# Reading a Nanobody Interface, One Design at a Time

The surface covered by the binder combines a lysine-bearing helix, a second helix with basic residues, a short and mostly nonpolar strand, and nearby loops. It belongs to the PTS system ascorbate-specific transporter subunits IICB from Bacillaceae, possibly just one domain of it. The binder is a nanobody, a single antibody domain that reaches its target mainly through three variable loops, CDR1 to CDR3.

Structures and outcomes here are computed, not measured: a structure prediction model's own judgement of each interface stands in for the effect of each sequence change. Whether any of these designs really binds is unknown.

Target sequence: MKKVLVVCSGGLGTSLVLKLQVKQHFHEWELDDVIVEQSDVSAASFMKADLIIGAKQVVQHLQVKETEILGLSFIADRALVKESLENANTVKRWRERV

Starting binder sequence: QVQLVESGGGLVQAGGSLRLSCAASGSTSSIDANGWYRQAPGKERELVAAISSSATEIYYADSVKGRFTISRDNAKNTVYLQMNSLKPEDTAVYYCAADSDRYNRLYWGQGTQVTVSS

Here is the predicted structure of the unmutated complex.
Amino acid sequence: MKKVLVVCSGGLGTSLVLKLQVKQHFHEWELDDVIVEQSDVSAASFMKADLIIGAKQVVQHLQVKETEILGLSFIADRALVKESLENANTVKRWRERV
Amino acid sequence: QVQLVESGGGLVQAGGSLRLSCAASGSTSSIDANGWYRQAPGKERELVAAISSSATEIYYADSVKGRFTISRDNAKNTVYLQMNSLKPEDTAVYYCAADSDRYNRLYWGQGTQVTVSS
Repeated sequence: MKKVLVVCSGGLGTSLVLKLQVKQHFHEWELDDVIVEQSDVSAASFMKADLIIGAKQVVQHLQVKETEILGLSFIADRALVKESLENANTVKRWRERV
Repeated sequence: QVQLVESGGGLVQAGGSLRLSCAASGSTSSIDANGWYRQAPGKERELVAAISSSATEIYYADSVKGRFTISRDNAKNTVYLQMNSLKPEDTAVYYCAADSDRYNRLYWGQGTQVTVSS
């Protein structure tokens, strides 16, 4: 199972935009089998995921074993989100599988 | 499954207004958020506005803040984009989208053309 957590500081529209952009890019890359879920930072440490993405200031203190963590300087920047996802080792492996 | 149909596009002079509608049908109770995207020729599809199903979270791209308003009518399963003070650079095909965590899917409408003449 392929899972991405979109981590927010809670209750704000910033996690909404990031989740929608992640889903948009994964659909465009034909990664429709990836589960994308929102989580607050406190819950993220207890959840299994292959990739965590969020604002750098939110995710920089997360310590989650065997999970790749992507911290973004500006989550509303579509190009930065795309670039960060494209360069992630987890996403590269998903895109290269047969 | 969720089906989305956009309407309300057309040709308008700069400074004018248009209201886009997105009617949802099917498993509409599964919708967690709606968005409006746009795509100009030769450019990538970009998120313009989004609203959660509870209407407690709302997003606008910087290029449209103060000019566009997203809203929803849950009784009609319809999402709107009120576009005011339109500029030629707003010219694009506008797509409505619906996000469902239950089905782990982002659904798309067919798109509606908005053309703003100078």

Residue numbers simply count along each chain as shown, not by an antibody numbering scheme.

In the starting model, binder D99 and D101 in CDR3 form salt bridges with target K19 and K23, while framework E44 pairs with target R78 and K82. Binder N104 hydrogen-bonds to the backbone of target V34 and V36. In CDR2, binder A50, E57 and Y59 rest against target residues L12, G13, L16 and V17. Each design below changes the running best, which at first is this starting binder.

## 1. A33L + Y59L

What happens when two binder positions, A33 in CDR1 and Y59 in CDR2, both become leucine?

Predicted affinity falls a long way, and the starting binder remains the running best. Before the change, Y59 lies against target V17, while A33 only grazes target L16. The new model gives no reliable pose, so the replacement contacts can't be read. One plausible reason is that leucine is greasy but lacks tyrosine's aromatic ring and polar hydroxyl. The pair doesn't show which mutation matters more.

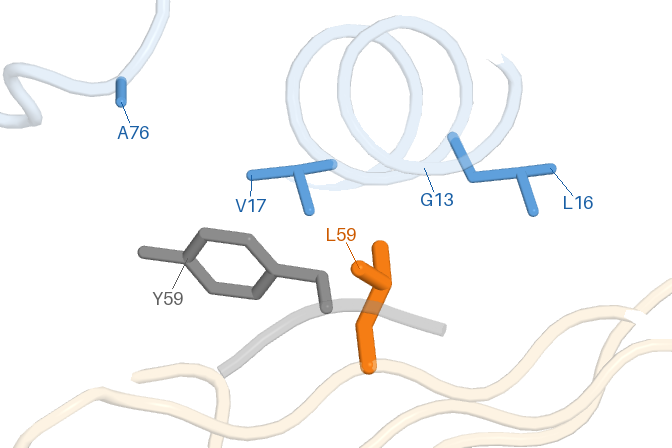
Close-up of Y59L, with the old side chain in gray, the new one in orange and target residues G13, L16, V17 and A76 in blue. Dashes in these pictures mark polar contacts in a single prediction; only those that persist from model to model count as bonds in the text.

## 2. E57K + Y103D

What if E57 in CDR2 swaps its negative charge for a positive one, while Y103 in CDR3 becomes an aspartate?

Predicted binding is weaker, so neither mutation is kept. E57 starts out against target L12 and G13; Y103 has no lasting contact in the starting model. The altered binder isn't placed with confidence. The covered surface carries several basic residues, so losing a negative charge at 57 may hurt, though the double change leaves this open.

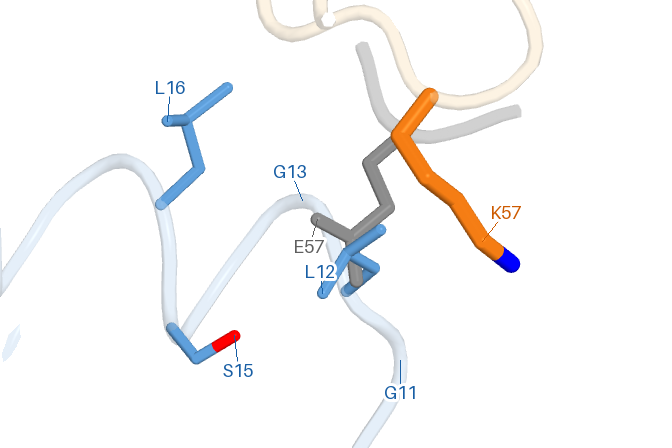
Close-up of E57K near target residues G11, L12, G13, S15 and L16.

## 3. E57V + R105E

Suppose E57 becomes a nonpolar valine, and R105 in CDR3 reverses its charge to glutamate. Does the interface gain or lose?

It loses: predicted affinity falls, and the running best is unchanged. E57 had been touching target L12 and G13, and R105 had only a marginal contact with target K23. No dependable pose emerges for the new pair. Valine, like lysine in the previous design, removes the negative charge at 57, which may be part of the cost. The contribution of R105E can't be separated.

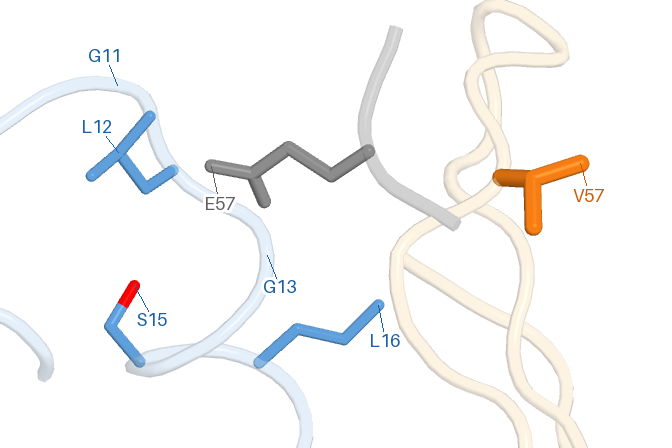
Close-up of E57V, laid onto the earlier design's pose, with target residues G11, L12, G13, S15 and L16.

## 4. Y59L + D101S

How does the binder respond when Y59 becomes leucine again, this time alongside D101S in CDR3?

Predicted binding weakens, and the starting binder stays in front. Y59 gives up an aromatic side chain that lay on target V17. D101 gives up the charge that paired with target K19 and K23; serine is neutral and can't form a salt bridge. That loss may contribute, but the uncertain new pose and the paired mutations prevent a firmer reading.

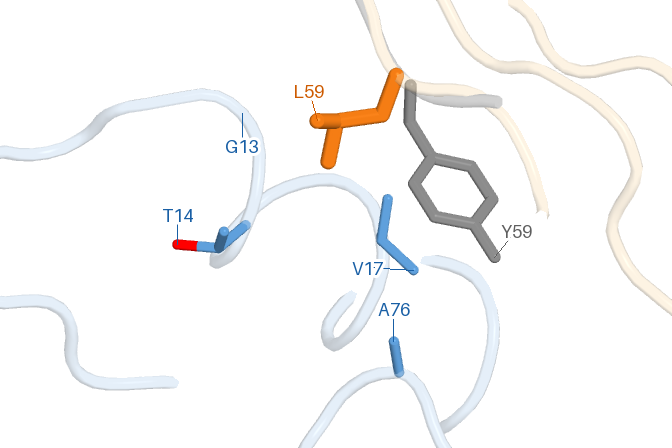
Close-up of Y59L near target residues G13, T14, V17 and A76.

## 5. D99Q + L106F

Can glutamine stand in for D99, with phenylalanine replacing L106 at the same time?

Predicted affinity falls, and both CDR3 mutations are dropped. D99 begins with salt bridges to target K19 and K23 and also rests on target L20. L106 sits against target K23 and Q24. Glutamine is polar but uncharged, so the likely loss is the ionic pairing with the lysines. The new pose is too uncertain to show what phenylalanine does.

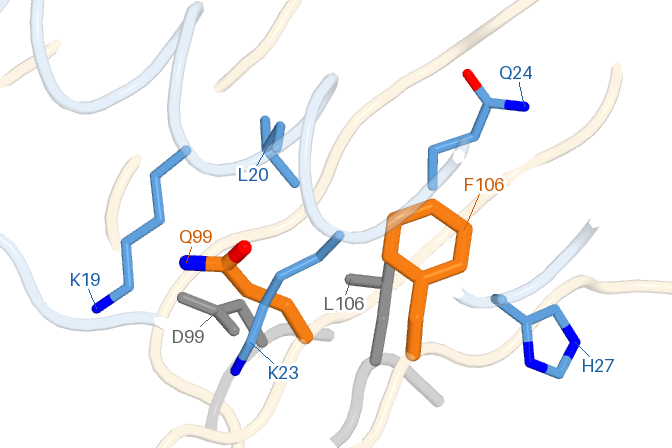
Close-up of D99Q + L106F with target residues K19, L20, K23, Q24 and H27.

## 6. I51Y + N104V

What if I51 in CDR2 becomes tyrosine while N104 in CDR3 trades its polar side chain for valine?

Predicted binding is stronger, and both mutations are carried forward. Residue 51 makes only slight contact with target L16 before and after. N104 had used its side chain to hydrogen-bond to the backbone of target V34 and V36; V104 instead nestles among target K23, F26, H27, D32 and V34, with a backbone-to-backbone hydrogen bond to V34. D101 loses its salt bridges but gains a backbone hydrogen bond to target K23. Valine's nonpolar side chain probably suits the contacts with F26 and V34, though I51Y may also help.

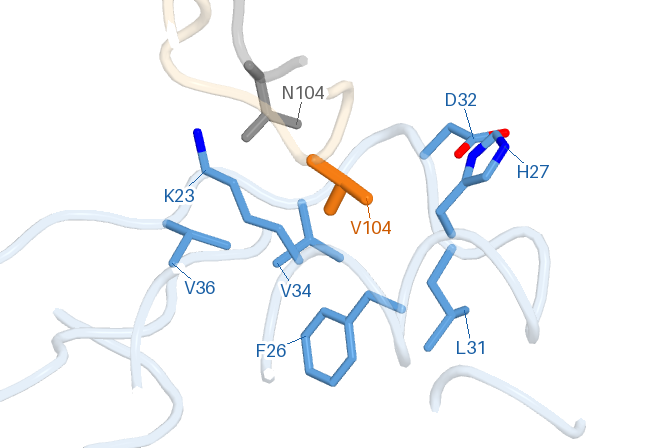
Close-up of N104V, with the old binder laid onto the new pose, near target residues K23, F26, H27, L31, D32, V34 and V36.

## 7. E57K + V104N

With valine now at 104, what does restoring asparagine do if E57K is made as well?

Predicted affinity falls, and V104 stays in the running best. N104 again hydrogen-bonds to the backbone of target V34 and touches I35, but the broader valine contacts disappear. K57 rests on target L12. Binder D101 regains its salt bridges with target K19 and K23, while E44 loses the one with R78. The polar side chain may fit the nonpolar part of this site less well, but E57K shares the blame.

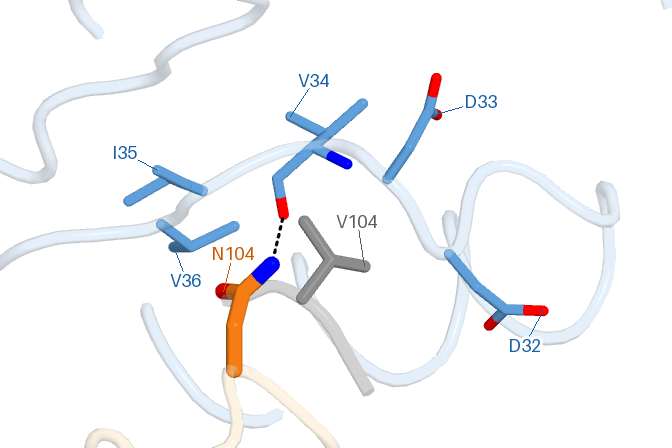
Close-up of V104N, with the old binder laid onto the new pose, near target residues D32, D33, V34, I35 and V36.

## 8. S52D + Y103D

What follows from placing an aspartate at both S52 in CDR2 and Y103 in CDR3?

Predicted binding is far weaker, and the running best holds. S52 had only a light contact with target L16. Y103, by now an active part of the interface, lies over target D33, V34 and I35, and its backbone hydrogen-bonds to K23. The new model has no trustworthy pose. A negative charge at 103 would sit close to target D33, so repulsion is a reasonable suspicion, with S52D as a second possible cause.

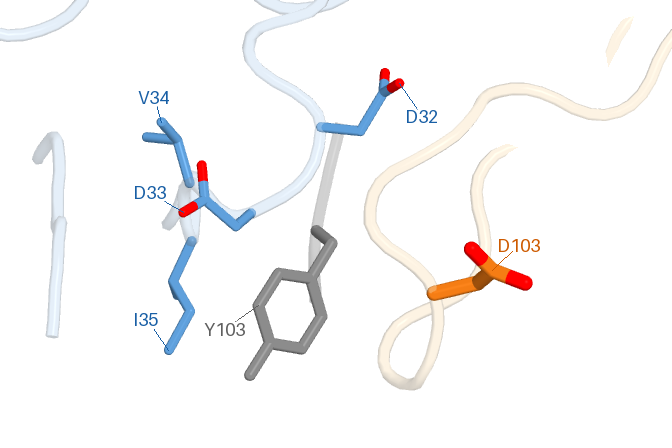
Close-up of Y103D, laid onto the earlier design's pose, with target residues D32, D33, V34 and I35.

## 9. Y59N + Y103L

Two tyrosines change here: Y59 to asparagine in CDR2 and Y103 to leucine in CDR3. Does either loop manage without its aromatic ring?

Together, the mutations lower predicted affinity, and neither is kept. N59 still touches target V17 and adds a side-chain hydrogen bond to the backbone of G13. L103 keeps the backbone hydrogen bond to target K23 but loses the packing against D33, V34 and I35. The missing aromatic surface at 103 may outweigh the new bond at 59. E44 also loses its salt bridge with target R78.

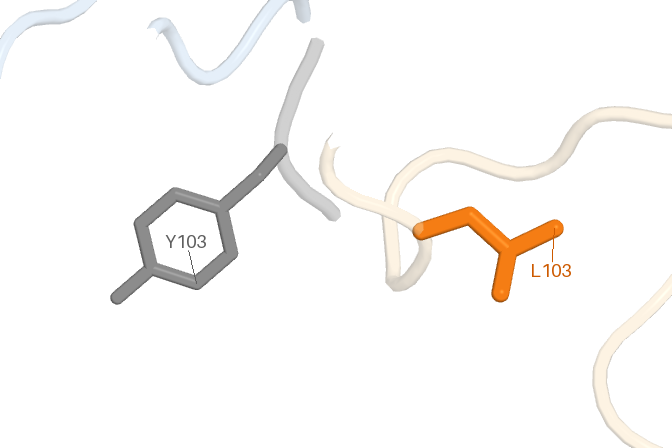
Close-up of Y103L, with the old binder laid onto the new pose and no target residue close enough to be drawn.

## 10. Y103N + V104R

What if two neighboring CDR3 residues turn polar, with Y103 becoming asparagine and V104 arginine?

Predicted binding is weaker, so the running best doesn't move. R104 finds new partners, lying along target D32, D33, V34 and I35 and hydrogen-bonding to the backbone of D33. It leaves K23, F26 and H27, however, and N103 keeps only its backbone bond to K23. Binder R102 also loses its contacts with target I35 and V36. The gain in polar contact apparently doesn't repay the lost packing.

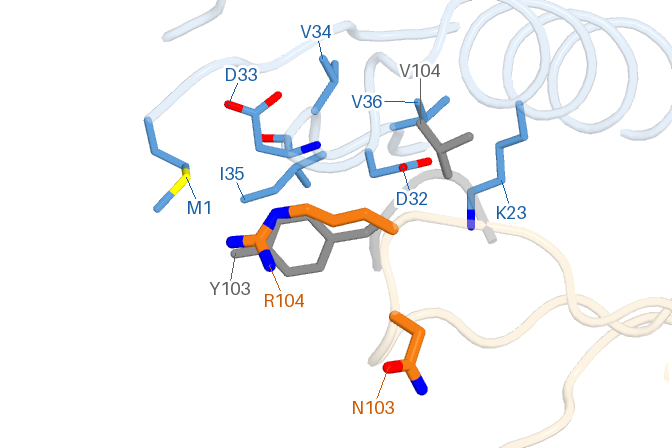
Close-up of Y103N + V104R with target residues M1, K23, D32, D33, V34, I35 and V36.

## 11. Y59M + Y103S

How does the interface fare with flexible methionine at Y59 and small serine at Y103?

Predicted affinity drops sharply, and both tyrosines remain. Y59 had been lying on target V17, and Y103 on target D33, V34 and I35. No pose is settled enough to show what takes their place. Both replacements lack an aromatic ring, and serine is also much smaller, so lost contact area is a likely factor. The shares can't be divided.

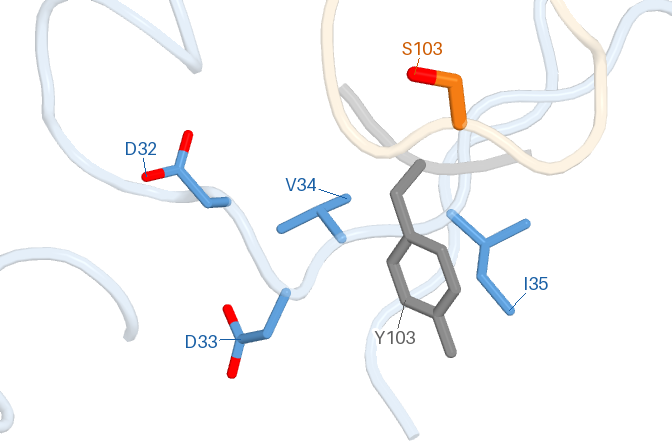
Close-up of Y103S, laid onto the earlier design's pose, with target residues D32, D33, V34 and I35.

## 12. Y51F + V104I

These are modest swaps: Y51 loses only its hydroxyl, and V104 grows by one carbon as isoleucine. Do such small steps matter?

Predicted binding becomes far weaker, and the running best keeps both original residues. Y51 had only a faint contact with target L16, whereas V104 sits among target K23, F26, H27, D32 and V34. Isoleucine is nonpolar too, so polarity can't explain the result; its extra bulk might. With no confident pose, the contacts don't settle the matter.

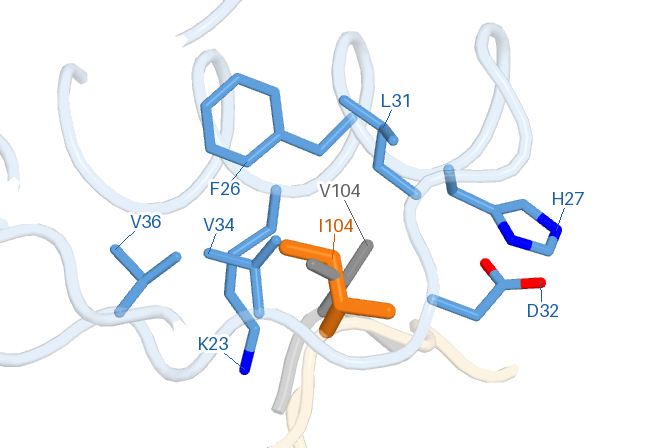
Close-up of V104I near target residues K23, F26, H27, L31, D32, V34 and V36.

## 13. S52N + R105K

What if S52 becomes the larger, polar asparagine, while R105 becomes lysine and keeps its positive charge?

Predicted affinity rises, and both mutations join the running best. The visible changes are small: N52 touches target L16 as lightly as serine did, K105 gains a slight contact with target K23, and binder R102 no longer rests on target I35. These contacts don't explain the improvement, nor do they show which mutation brings it.

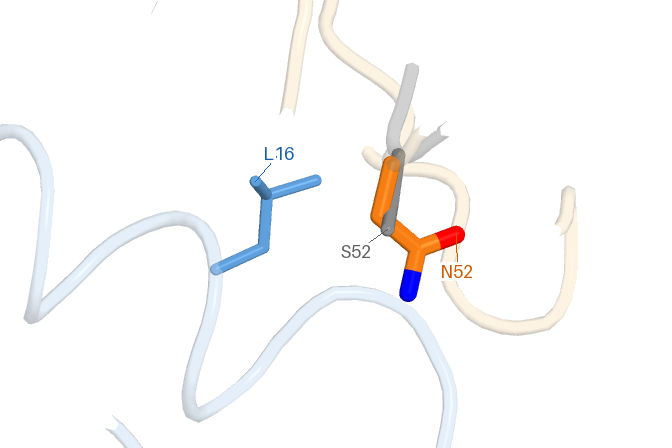
Close-up of S52N near target residue L16.

## 14. Y103F + V104G

Can Y103 lose its hydroxyl, as phenylalanine, while V104 loses its whole side chain, as glycine?

Predicted binding falls steeply, and neither mutation is carried on. The tyrosine had covered target D33, V34 and I35; the valine had reached K23, F26, H27, D32 and V34. Glycine has no side chain with which to replace that nonpolar contact, a probable cost. Whether phenylalanine alone would be tolerated remains unknown, since the new pose is unreliable.

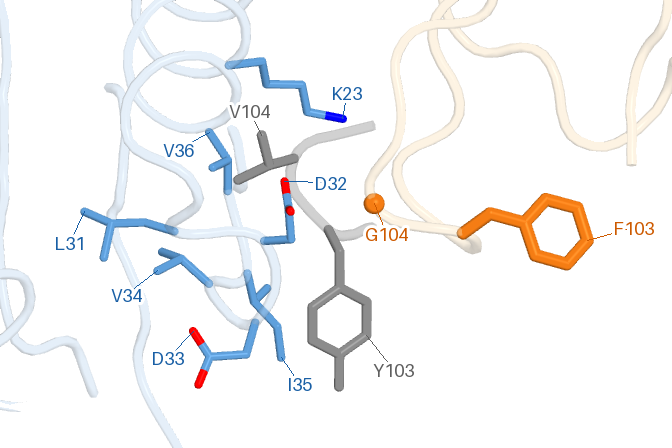
Close-up of Y103F + V104G, laid onto the earlier design's pose, with target residues K23, L31, D32, D33, V34, I35 and V36.

## 15. A55G + D101S

D101S returns, now in the V104 background and with A55G in CDR2. What does the pair do?

This time predicted binding is stronger, and both mutations are kept. Neither A55 nor G55 has a lasting target contact. At 101, the salt bridges were already gone, and the backbone hydrogen bond to target K23 survives the change to serine. The aspartate's charge therefore seems dispensable here, but the contacts don't explain why the pair improves the prediction.

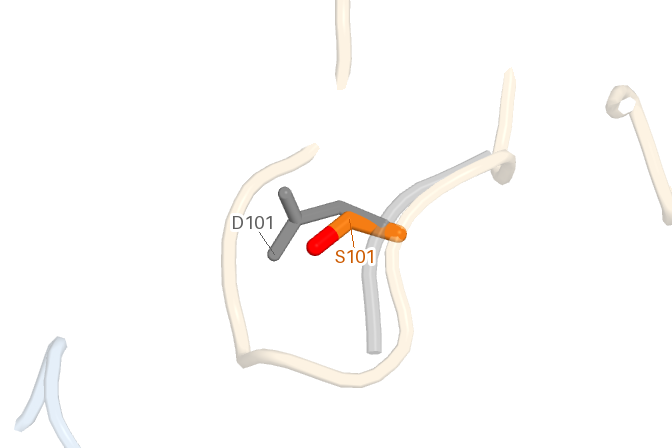
Close-up of D101S, with no target residue close enough to be drawn.

## 16. A50V + Y103I

What if A50 in CDR2 grows into valine, and Y103 becomes the nonpolar but non-aromatic isoleucine?

Predicted affinity falls heavily, leaving the running best intact. V50 actually extends its contact from target L16 to L20. I103 keeps its backbone bond to K23 but no longer packs against D33, V34 and I35. Elsewhere, E44 loses its salt bridge with target K82, and E57 its hydrogen bond to the backbone of L16. Losing the aromatic side chain may matter more than the added contact at 50.

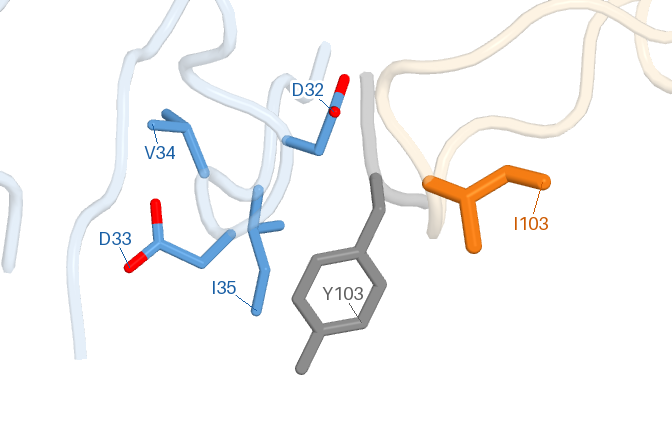
Close-up of Y103I near target residues D32, D33, V34 and I35.

## 17. R102V + Y103E

What happens if R102 gives up its charge for valine while Y103 takes on a negative one as glutamate?

Predicted binding is far weaker, and both mutations are discarded. R102 had formed a salt bridge with target E37 and a backbone-to-backbone hydrogen bond with V36; V102 holds neither. E103 merely grazes target K23, and V104 lets go of K23 and F26. Valine can't replace arginine's charge pairing, a likely part of the loss, though Y103E changes the same stretch.

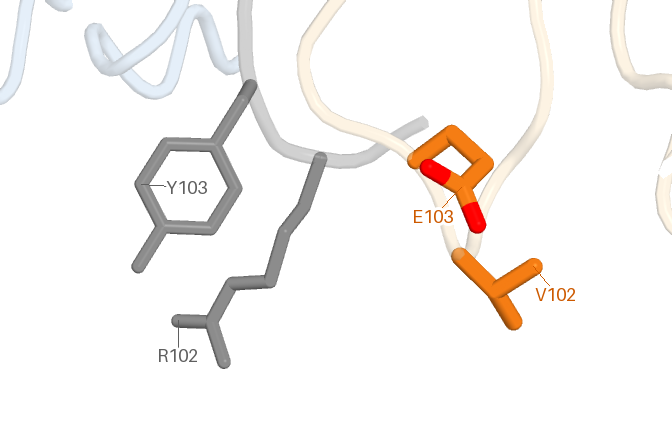
Close-up of R102V + Y103E, with the old binder laid onto the new pose and no target residue close enough to be drawn.

## 18. S101Y + V104H

Does CDR3 accept two rings, with S101 becoming tyrosine and V104 histidine?

Predicted affinity falls by a large margin, and the running best stands. Y101 has no steady contact and loses the backbone bond to target K23. H104 touches only I35, giving up valine's wider set of neighbors. R102 loses its links to target V36 and E37, and although W108 now meets H27, that doesn't compensate. The bulkier side chains may disturb the loop, but their effects can't be separated.

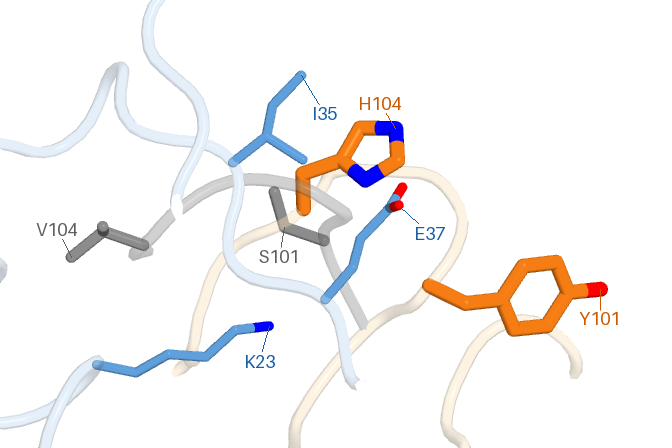
Close-up of S101Y + V104H, with the old binder laid onto the new pose, near target residues K23, I35 and E37.

## What this target wants from a binder

The best design overall is the one reached with A55G + D101S. It carries I51Y, S52N, A55G, D101S, N104V and R105K, and its predicted binding is much stronger than the starting binder's, with moderate confidence in the modelled interface.

Final binder sequence: QVQLVESGGGLVQAGGSLRLSCAASGSTSSIDANGWYRQAPGKERELVAAYNSSGTEIYYADSVKGRFTISRDNAKNTVYLQMNSLKPEDTAVYYCAADSSRYVKLYWGQGTQVTVSS

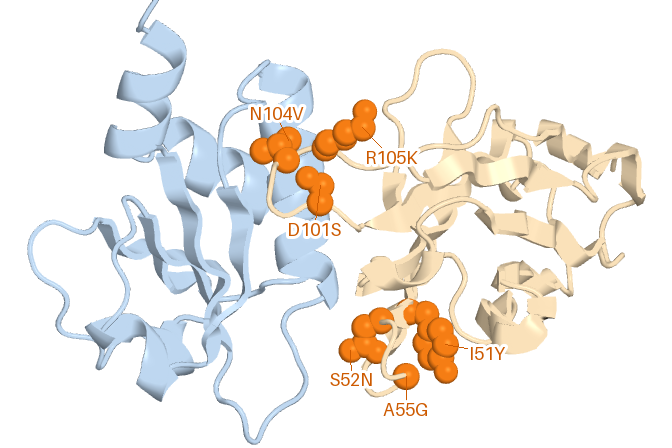
The whole final complex, with the target in pale blue, the binder in pale orange and the side chains that differ from the start as orange spheres.

The predictions favor a CDR3 that combines charge with close packing. An acid at 99 suits target K19 and K23, and arginine at 102 suits E37. Tyrosine at 103 covers D33, V34 and I35; every replacement tried there accompanies a decline, though never on its own. Position 104 favors valine, a compact nonpolar side chain, over asparagine, arginine, isoleucine, glycine or histidine, again with other mutations always present. Serine works at 101 once valine is at 104, where the backbone bond to K23 matters more visibly than a charged side chain.

In CDR2, the predictions favor tyrosine at 59, against V17, and glutamate at 57, near G13 and L16. Alanine at 50 fits beside L16. Framework E44, never varied here, pairs with R78 and K82. The gains that arrived with Y51, N52, G55 and K105 are real only as pairs in the model, and their contacts offer little explanation.

What to avoid, on this evidence, is removing the acid at 99 or 57, stripping the aromatic ring from 59 or 103, or placing a polar, bulkier or missing side chain at 104. Because mutations came in pairs, these are leanings to test one at a time, not settled rules.